# A nanobody against a MerR family transcriptional regulator

The target was a MerR family transcriptional regulator from Bacillota.

Target sequence: MRVADDKPVYNISVAADLVGVHPRTLRIYEEAGLVHPTRTPGNTRRYSQADIERLLHVRRLIEEIGVNIAGVRVILRIEERIGVSVEEWLED

Starting nanobody, numbered sequentially: DVQLVESGGGLVQPGGSLRLSCAASESIFGGSLVAWYRQGPGEQRELVAVIQSDGRAGYADSVKGRFTISRDNAKNMVYLLMSNLRPEDTAVYYCNRFVRSPWGQGTQVTVSS

The predicted pose of the binder on its target:
Amino acid sequence: MRVADDKPVYNISVAADLVGVHPRTLRIYEEAGLVHPTRTPGNTRRYSQADIERLLHVRRLIEEIGVNIAGVRVILRIEERIGVSVEEWLED
Amino acid sequence: DVQLVESGGGLVQPGGSLRLSCAASESIFGGSLVAWYRQGPGEQRELVAVIQSDGRAGYADSVKGRFTISRDNAKNMVYLLMSNLRPEDTAVYYCNRFVRSPWGQGTQVTVSS
Repeated sequence: MRVADDKPVYNISVAADLVGVHPRTLRIYEEAGLVHPTRTPGNTRRYSQADIERLLHVRRLIEEIGVNIAGVRVILRIEERIGVSVEEWLED
Repeated sequence: DVQLVESGGGLVQPGGSLRLSCAASESIFGGSLVAWYRQGPGEQRELVAVIQSDGRAGYADSVKGRFTISRDNAKNMVYLLMSNLRPEDTAVYYCNRFVRSPWGQGTQVTVSS
């Protein structure tokens, strides 16, 4: 288990930089249920390393593969249930 | 699974520079993001830099301004240029196309006075 992966260490500006999107895009993804960052008591978003890795996956599905947001949500739910990432299938 | 091969590590004095290389078998970097991670002694592996297929780069706060990630798609190579190295940068460095893919052996970077 990667315990540090769940630690909420990145603010939205750093997370957006790492993922390669505008911070507004991260808010849209959160509203769509694609990521669930932790909130500080001051209501500031914090992203874990696991959140960043999920967001990089989401960005690829949307920007490189062309999946709409609703489709990404379905894909993520399927991946969770079957324990396999579709990225393994996209490399062929 | 595709494995990436890290190289370019070594022993360096504080303030020094190193360039790490991430090599892949042919053609797998097209359309893929690549990330560099590091794992210090007794620590969890942490994400330090990402480069997207279009060349867009992102960095963790701990390395921003000191590290530069780049890619050469024609050579199937990704690089991490590390400047102004400090002892806390001592770690095994890994590159990975997929955060869920098997990890390579990594390349050791040791920064000591």

Every structure and binding outcome described here was computed rather than measured.

## Variant 1: positions 56 and 58

The binder's CDR2 received asparagine in place of Arg56 and aspartate in place of Gly58. Arg56 had hydrogen-bonded to the backbone of target Gly20, while Gly58 had grazed target Asp17 and Leu18. Against the starting design, the first baseline, predicted binding was far worse, and the pair was dropped. No reliable pose emerged. A carboxylate beside Asp17 may have been repelled, though losing the arginine could also have mattered.

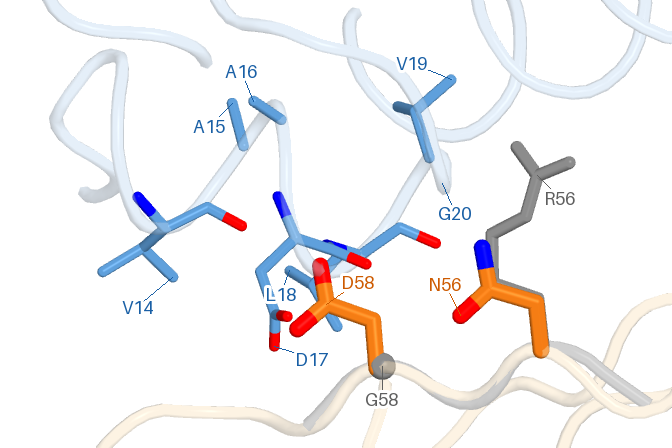
Asn56 and Asp58 laid onto the earlier pose near target Asp17, Leu18 and Gly20, with old side chains gray, new ones orange and target residues blue. Only one of the repeated predictions is pictured each time, with dashes for its possible hydrogen bonds; a bond that most other predictions lack is treated as absent in the text.

## Variant 2: positions 58 and 100

Serine in place of Gly58 accompanied lysine in place of Arg100, a CDR3 residue that had brushed target Glu87. Binding was expected to be much poorer, and the baseline stood. The binder could not be placed with confidence. Since lysine preserved the charge, suspicion fell more on adding a side chain at position 58.

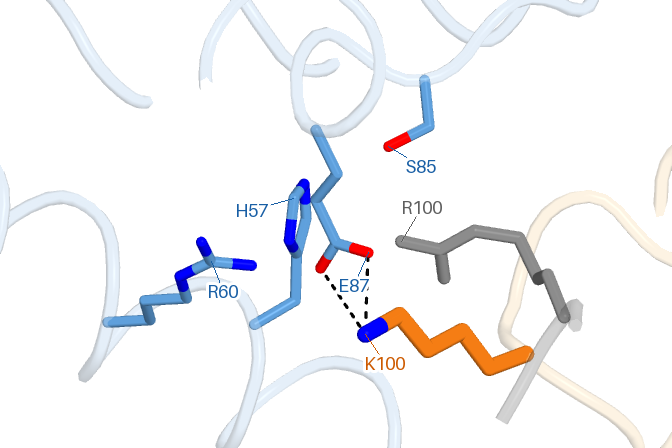
Lysine in place of Arg100, with target His57, Arg60 and Glu87.

## Variant 3: positions 31 and 50

This variant had tyrosine in place of Gly31 in CDR1 and lysine in place of Val50 in CDR2. The glycine had lightly touched target Arg60 and Glu64, and the valine had rested against target Leu56. Predicted binding was greatly diminished, and neither was kept. The pose became uncertain, perhaps because a charged lysine suited the hydrophobic leucine poorly, although the tyrosine's part was unknown.

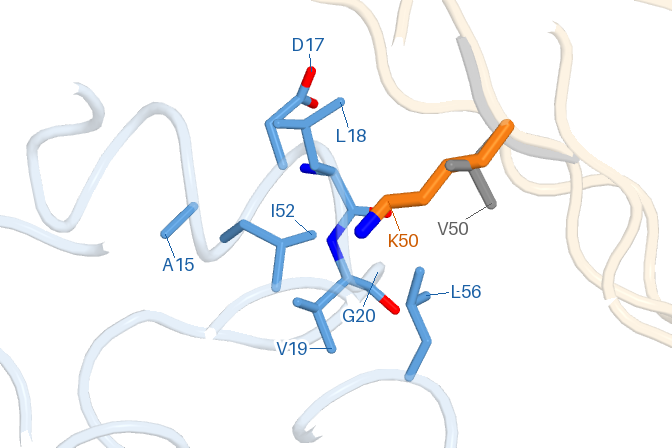
Lysine in place of Val50, laid onto the earlier pose near target Val19, Ile52 and Leu56.

## Variant 4: position 33

CDR1 received isoleucine in place of Leu33, which had packed against target Leu56. The model suggested higher affinity, and this variant became the baseline. Ile33 kept the Leu56 contact and also reached target Arg60. Binder Gly31 gained a backbone hydrogen bond to Arg60, and binder Val99 settled against target Glu87. Branching nearer the backbone apparently improved the fit while preserving hydrophobic character.

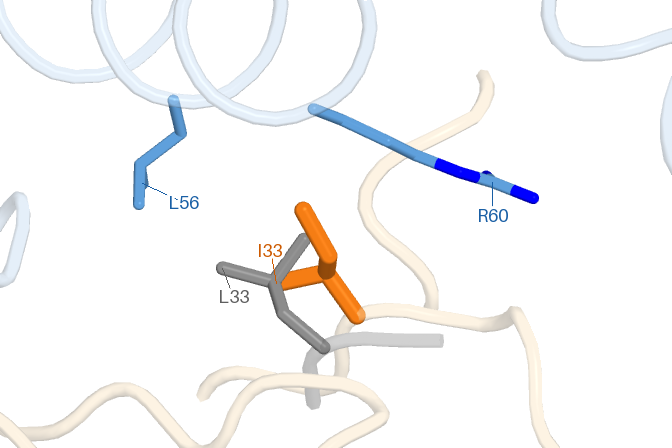
Isoleucine in place of Leu33, with target Leu56 and Arg60.

## Variant 5: positions 32 and 59

Glycine in place of Ser32 was paired with phenylalanine in place of Tyr59. The CDR1 serine had hydrogen-bonded to target Glu91, and the CDR2 tyrosine had made a backbone hydrogen bond to target Asp17. The variant was predicted to bind about as before and was not adopted. Gly32 only skimmed target Arg60, Phe59 retained the backbone bond, and binder Leu47 gained one to target Tyr10. Neither hydroxyl seemed essential.

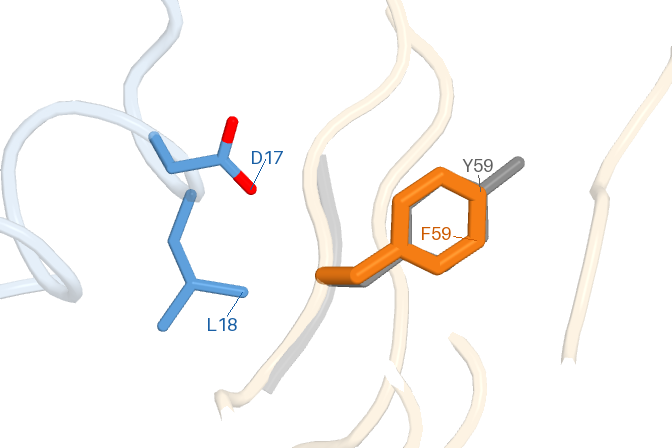
Phenylalanine in place of Tyr59, with target Asp17 and Leu18.

## Variant 6: positions 52 and 100

The substitutions were valine in place of Gln52 and threonine in place of Arg100. In CDR2, Gln52 had hydrogen-bonded to target Arg59 and the backbone of target Val19, while Arg100 now formed a salt bridge with target Glu88. The modelled grip was far weaker, so both were discarded. No dependable pose was found. Valine could not supply the amide's hydrogen bonds, nor threonine the charge, and either loss might have been responsible.

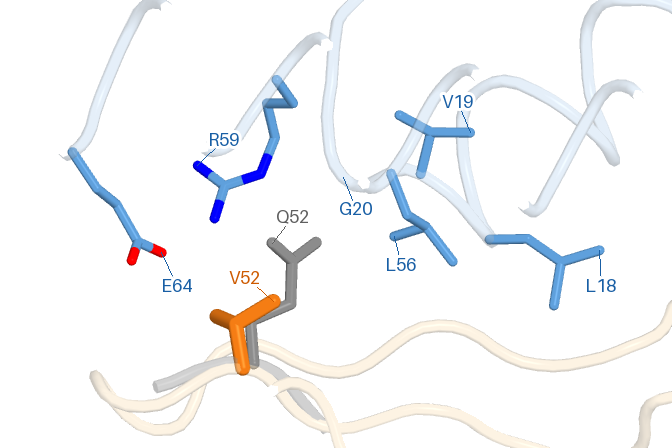
Valine in place of Gln52, laid onto the earlier pose near target Val19, Leu56 and Arg59.

## Variant 7: positions 31 and 54

Arginine in place of Gly31 came with glutamate in place of Asp54. Gly31 had made a backbone bond to target Arg60, and Asp54, in CDR2, now scarcely reached target Arg59. Predicted binding was better, and both entered the baseline.

Arg31 kept the backbone bond, lay against target Leu90 and Glu91, and hydrogen-bonded to the Leu90 backbone. Glu54 formed a salt bridge with Arg59, and binder Leu47 gained a backbone bond to target Tyr10. Longer reach plausibly outweighed the like charges nearby, Arg60 for the arginine and target Glu64 for the glutamate, but the credit could not be divided.

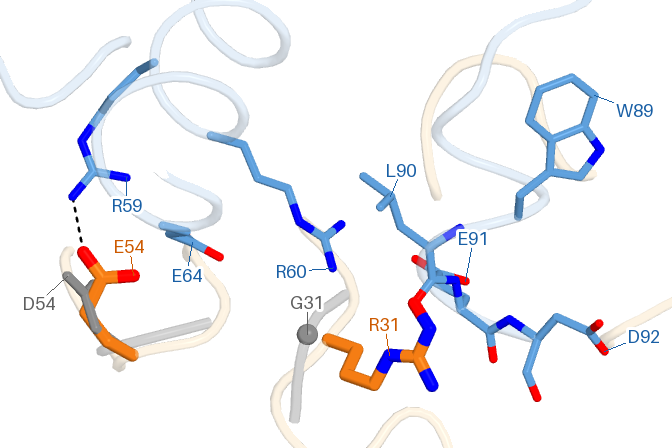
Arginine in place of Gly31 and glutamate in place of Asp54, with target Arg59, Arg60, Leu90 and Glu91.

## Variant 8: position 52

The sole substitution was phenylalanine in place of Gln52, which had packed against target Leu56 and Arg59 while hydrogen-bonding to Arg59 and Val19. Binding was expected to be far poorer, and glutamine stayed. The ring contacted target Val19, Gly20, Leu56 and Arg59 but offered no hydrogen bonds. Binder Arg31 and Tyr59 also lost their backbone bonds to target Arg60 and Asp17, respectively. Nonpolar bulk seemed unable to replace a well-placed amide.

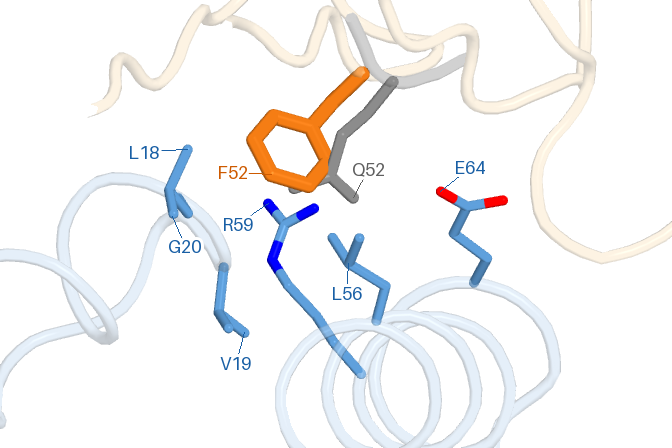
Phenylalanine in place of Gln52, with target Val19, Gly20, Leu56 and Arg59.

## Variant 9: positions 59 and 98

This variant combined serine in place of Tyr59, the backbone partner of target Asp17, with glutamate in place of Phe98. That CDR3 ring had lain against target Glu53, Leu56, His57 and Glu87. Predicted binding was diminished, and the baseline held. Ser59 kept the backbone bond, but Glu98 lost the packing and sat near Glu87, probably a repulsive arrangement. Binder Leu47 and Arg100 also lost packing against target Leu18 and Glu88, respectively.

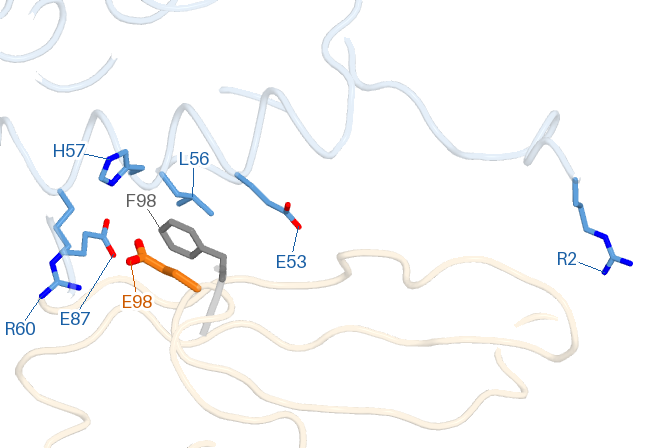
Glutamate in place of Phe98, with target Glu53, Leu56, His57 and Glu87.

## Variant 10: positions 53 and 59

CDR2 received glycine in place of both Ser53 and Tyr59, which had hydrogen-bonded to target Glu64 and Asp17, respectively. The model suggested lower affinity, and neither was retained. Gly59 preserved the backbone bond, but Gly53 hardly met Glu64. Binder Phe98 slipped from target His57 and Glu87, although binder Arg56 gained a salt bridge with target Glu63. The missing serine hydroxyl or a more flexible loop could have explained the decline.

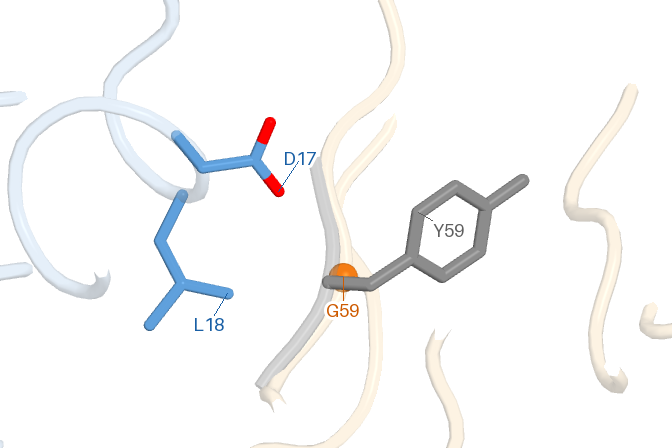
Glycine in place of Tyr59, with target Asp17 and Leu18.

## Variant 11: positions 59 and 100

Leucine in place of Tyr59 accompanied aspartate in place of Arg100. Tyr59 had its backbone bond to target Asp17, while Arg100 had packed against target Glu87 and Glu88 and now formed a salt bridge with Glu91. The variant was predicted to bind more loosely and was set aside. The pose changed, with Leu59 still bonded to Asp17 but Asp100 merely grazing target Arg2. Charge reversal beside those glutamates was the likely cause.

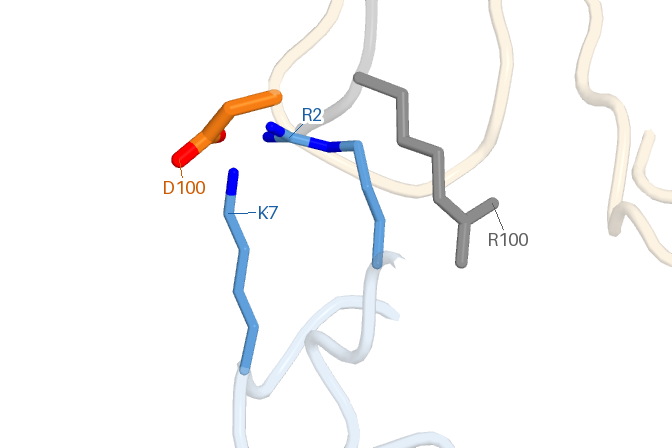
Aspartate in place of Arg100 near target Arg2 and Lys7, with the old binder laid onto the new pose.

## Variant 12: positions 32 and 58

The binder received leucine in place of Ser32, which had hydrogen-bonded to target Glu91, and isoleucine in place of Gly58, which had skirted target Asp17 and Leu18. Its predicted grip was much weaker, and the baseline remained. No convincing pose formed. The serine's bond had seemed dispensable in variant 5, so crowding by either larger side chain was a likelier explanation.

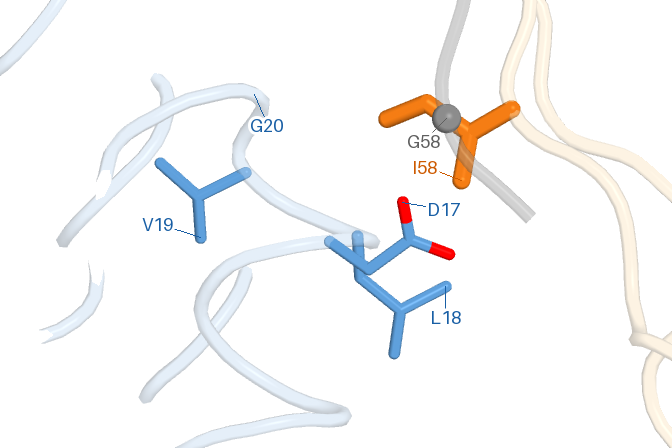
Isoleucine in place of Gly58, with target Asp17, Leu18, Val19 and Gly20.

## Variant 13: positions 50 and 98

Glycine in place of Val50 was combined with arginine in place of Phe98. Both original residues had contacted target Leu56, and Phe98 had also met target Glu53, His57 and Glu87. Computed binding was far worse, and both were rejected. The complex had no well-defined pose. Stripping hydrophobic cover from Leu56 may have cost more than an arginine could recover among the glutamates.

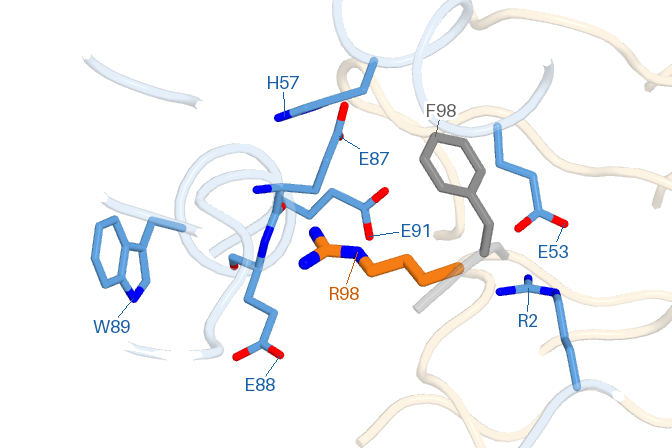
Arginine in place of Phe98, laid onto the earlier pose near target Glu53, His57 and Glu87.

## Variant 14: positions 58 and 59

This variant carried asparagine in place of Gly58 and tryptophan in place of Tyr59, where the binder's backbone had run past target Asp17 and Leu18. Binding was expected to be much poorer, and the baseline was unchanged. No trustworthy pose resulted, as with every earlier replacement of Gly58. That pattern suggested a need for glycine's small size or backbone freedom, though each case included a second substitution.

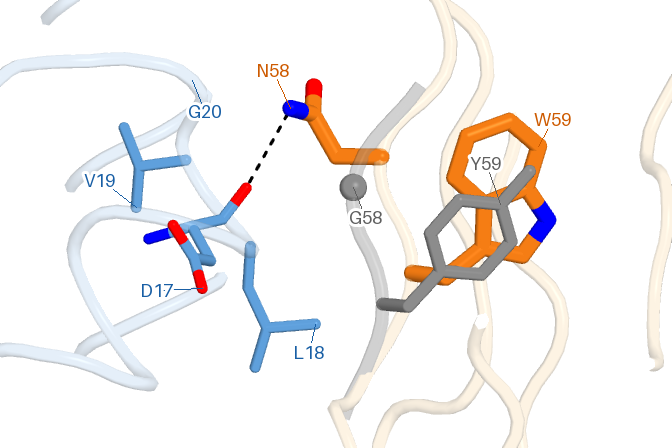
Asparagine in place of Gly58 and tryptophan in place of Tyr59, with target Asp17, Leu18 and Gly20.

## Variant 15: position 57

CDR2 received arginine in place of Ala57, which had only a glancing contact with target Asp17. Predicted binding was essentially unaffected, and alanine stayed. Arg57 likewise just brushed Asp17. Binder Arg56 gained a salt bridge with target Glu63, while binder Tyr59 lost its backbone bond to Asp17. The new side chain probably pointed away from the target.

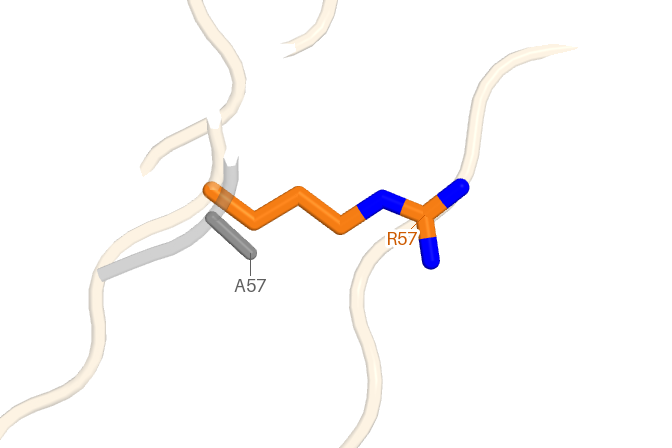
Arginine in place of Ala57, with no target residue close enough to be drawn.

## Variant 16: positions 52 and 99

Threonine in place of Gln52 came with glycine in place of Val99. Gln52 had hydrogen-bonded to target Val19 and Arg59, whereas Val99, in CDR3, now lay only loosely near target Arg2 and Ser85. The model suggested far lower affinity, and neither was carried forward. The pose could not be established. Threonine, although polar, was probably too short to stand in for glutamine, and the glycine may also have loosened CDR3.

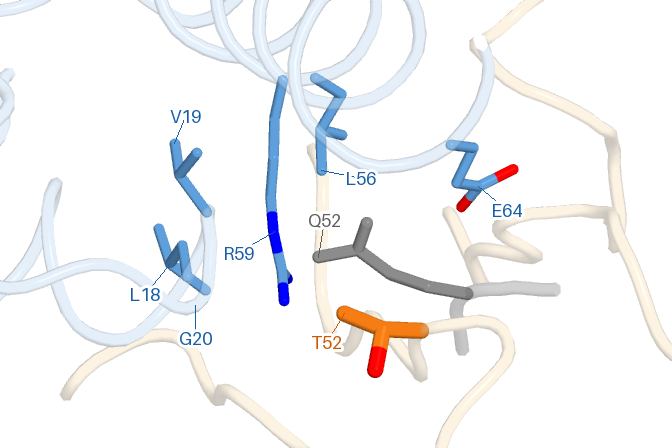
Threonine in place of Gln52, laid onto the earlier pose near target Val19, Leu56 and Arg59.

## Variant 17: positions 98 and 99

CDR3 received valine in place of Phe98 and arginine in place of Val99. The phenylalanine had covered target Glu53, Leu56, His57 and Glu87, while Val99 had contributed little contact. The variant was predicted to bind more tightly and became the baseline.

Val98 still met Glu53 and Leu56, while Arg99 lay along Glu53, His57 and Glu87 and formed a salt bridge with Glu87. Binder Ser32 lost its bond to target Glu91, and binder Leu47 its packing against target Ile52. The pair appeared to divide the ring's work, keeping a hydrophobic group on Leu56 and bringing positive charge to the acidic surface, though neither was tested alone.

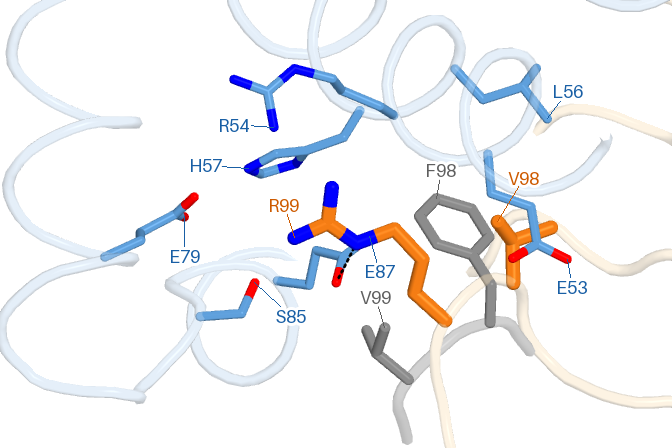
Valine in place of Phe98 and arginine in place of Val99, with target Glu53, Leu56, His57 and Glu87.

## The final design

Variant 17 was the best overall, carrying Arg31, Ile33, Glu54, Val98 and Arg99. It was predicted to bind far better than the starting nanobody, with moderate confidence in the modelled interface.

Final sequence: DVQLVESGGGLVQPGGSLRLSCAASESIFGRSIVAWYRQGPGEQRELVAVIQSEGRAGYADSVKGRFTISRDNAKNMVYLLMSNLRPEDTAVYYCNRVRRSPWGQGTQVTVSS

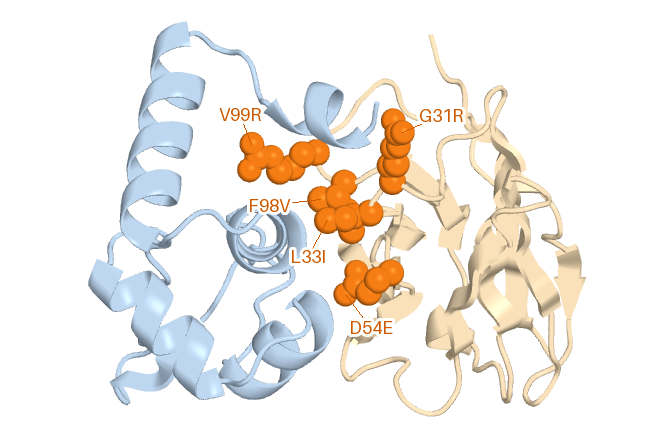
The whole final complex, with the target pale blue, the binder pale orange and side chains that differ from the start as orange spheres.

## What the target wants from a binder

The predictions favored compact hydrophobic side chains around target Leu56, supplied by binder Ile33, Val50 and Val98. Beside them, binder Gln52 provided an amide for target Arg59 and the Val19 backbone. Binder Glu54 paired with Arg59, and a hydroxyl on binder Ser53 met target Glu64.

Toward the target's acidic C-terminal end, the models favored long, positively charged side chains. Binder Arg99 paired with Glu87, Arg97 and Arg100 paired with Glu91, and Arg31 reached Glu91 and Asp92. Near target Asp17, they favored glycine at binder position 58 and tyrosine or phenylalanine at 59. Framework residues, never varied, completed the interface, with binder Tyr37 on target Glu53, Leu47 on Tyr10, Leu18 and Gln49, and Lys64 on Asp17.

The predictions argued against replacing Gln52, adding a side chain at 58, giving up hydrophobic character at 50 or 98, and placing acidic residues at 98 or 100. Of these cautions, only the first was supported by a substitution made alone.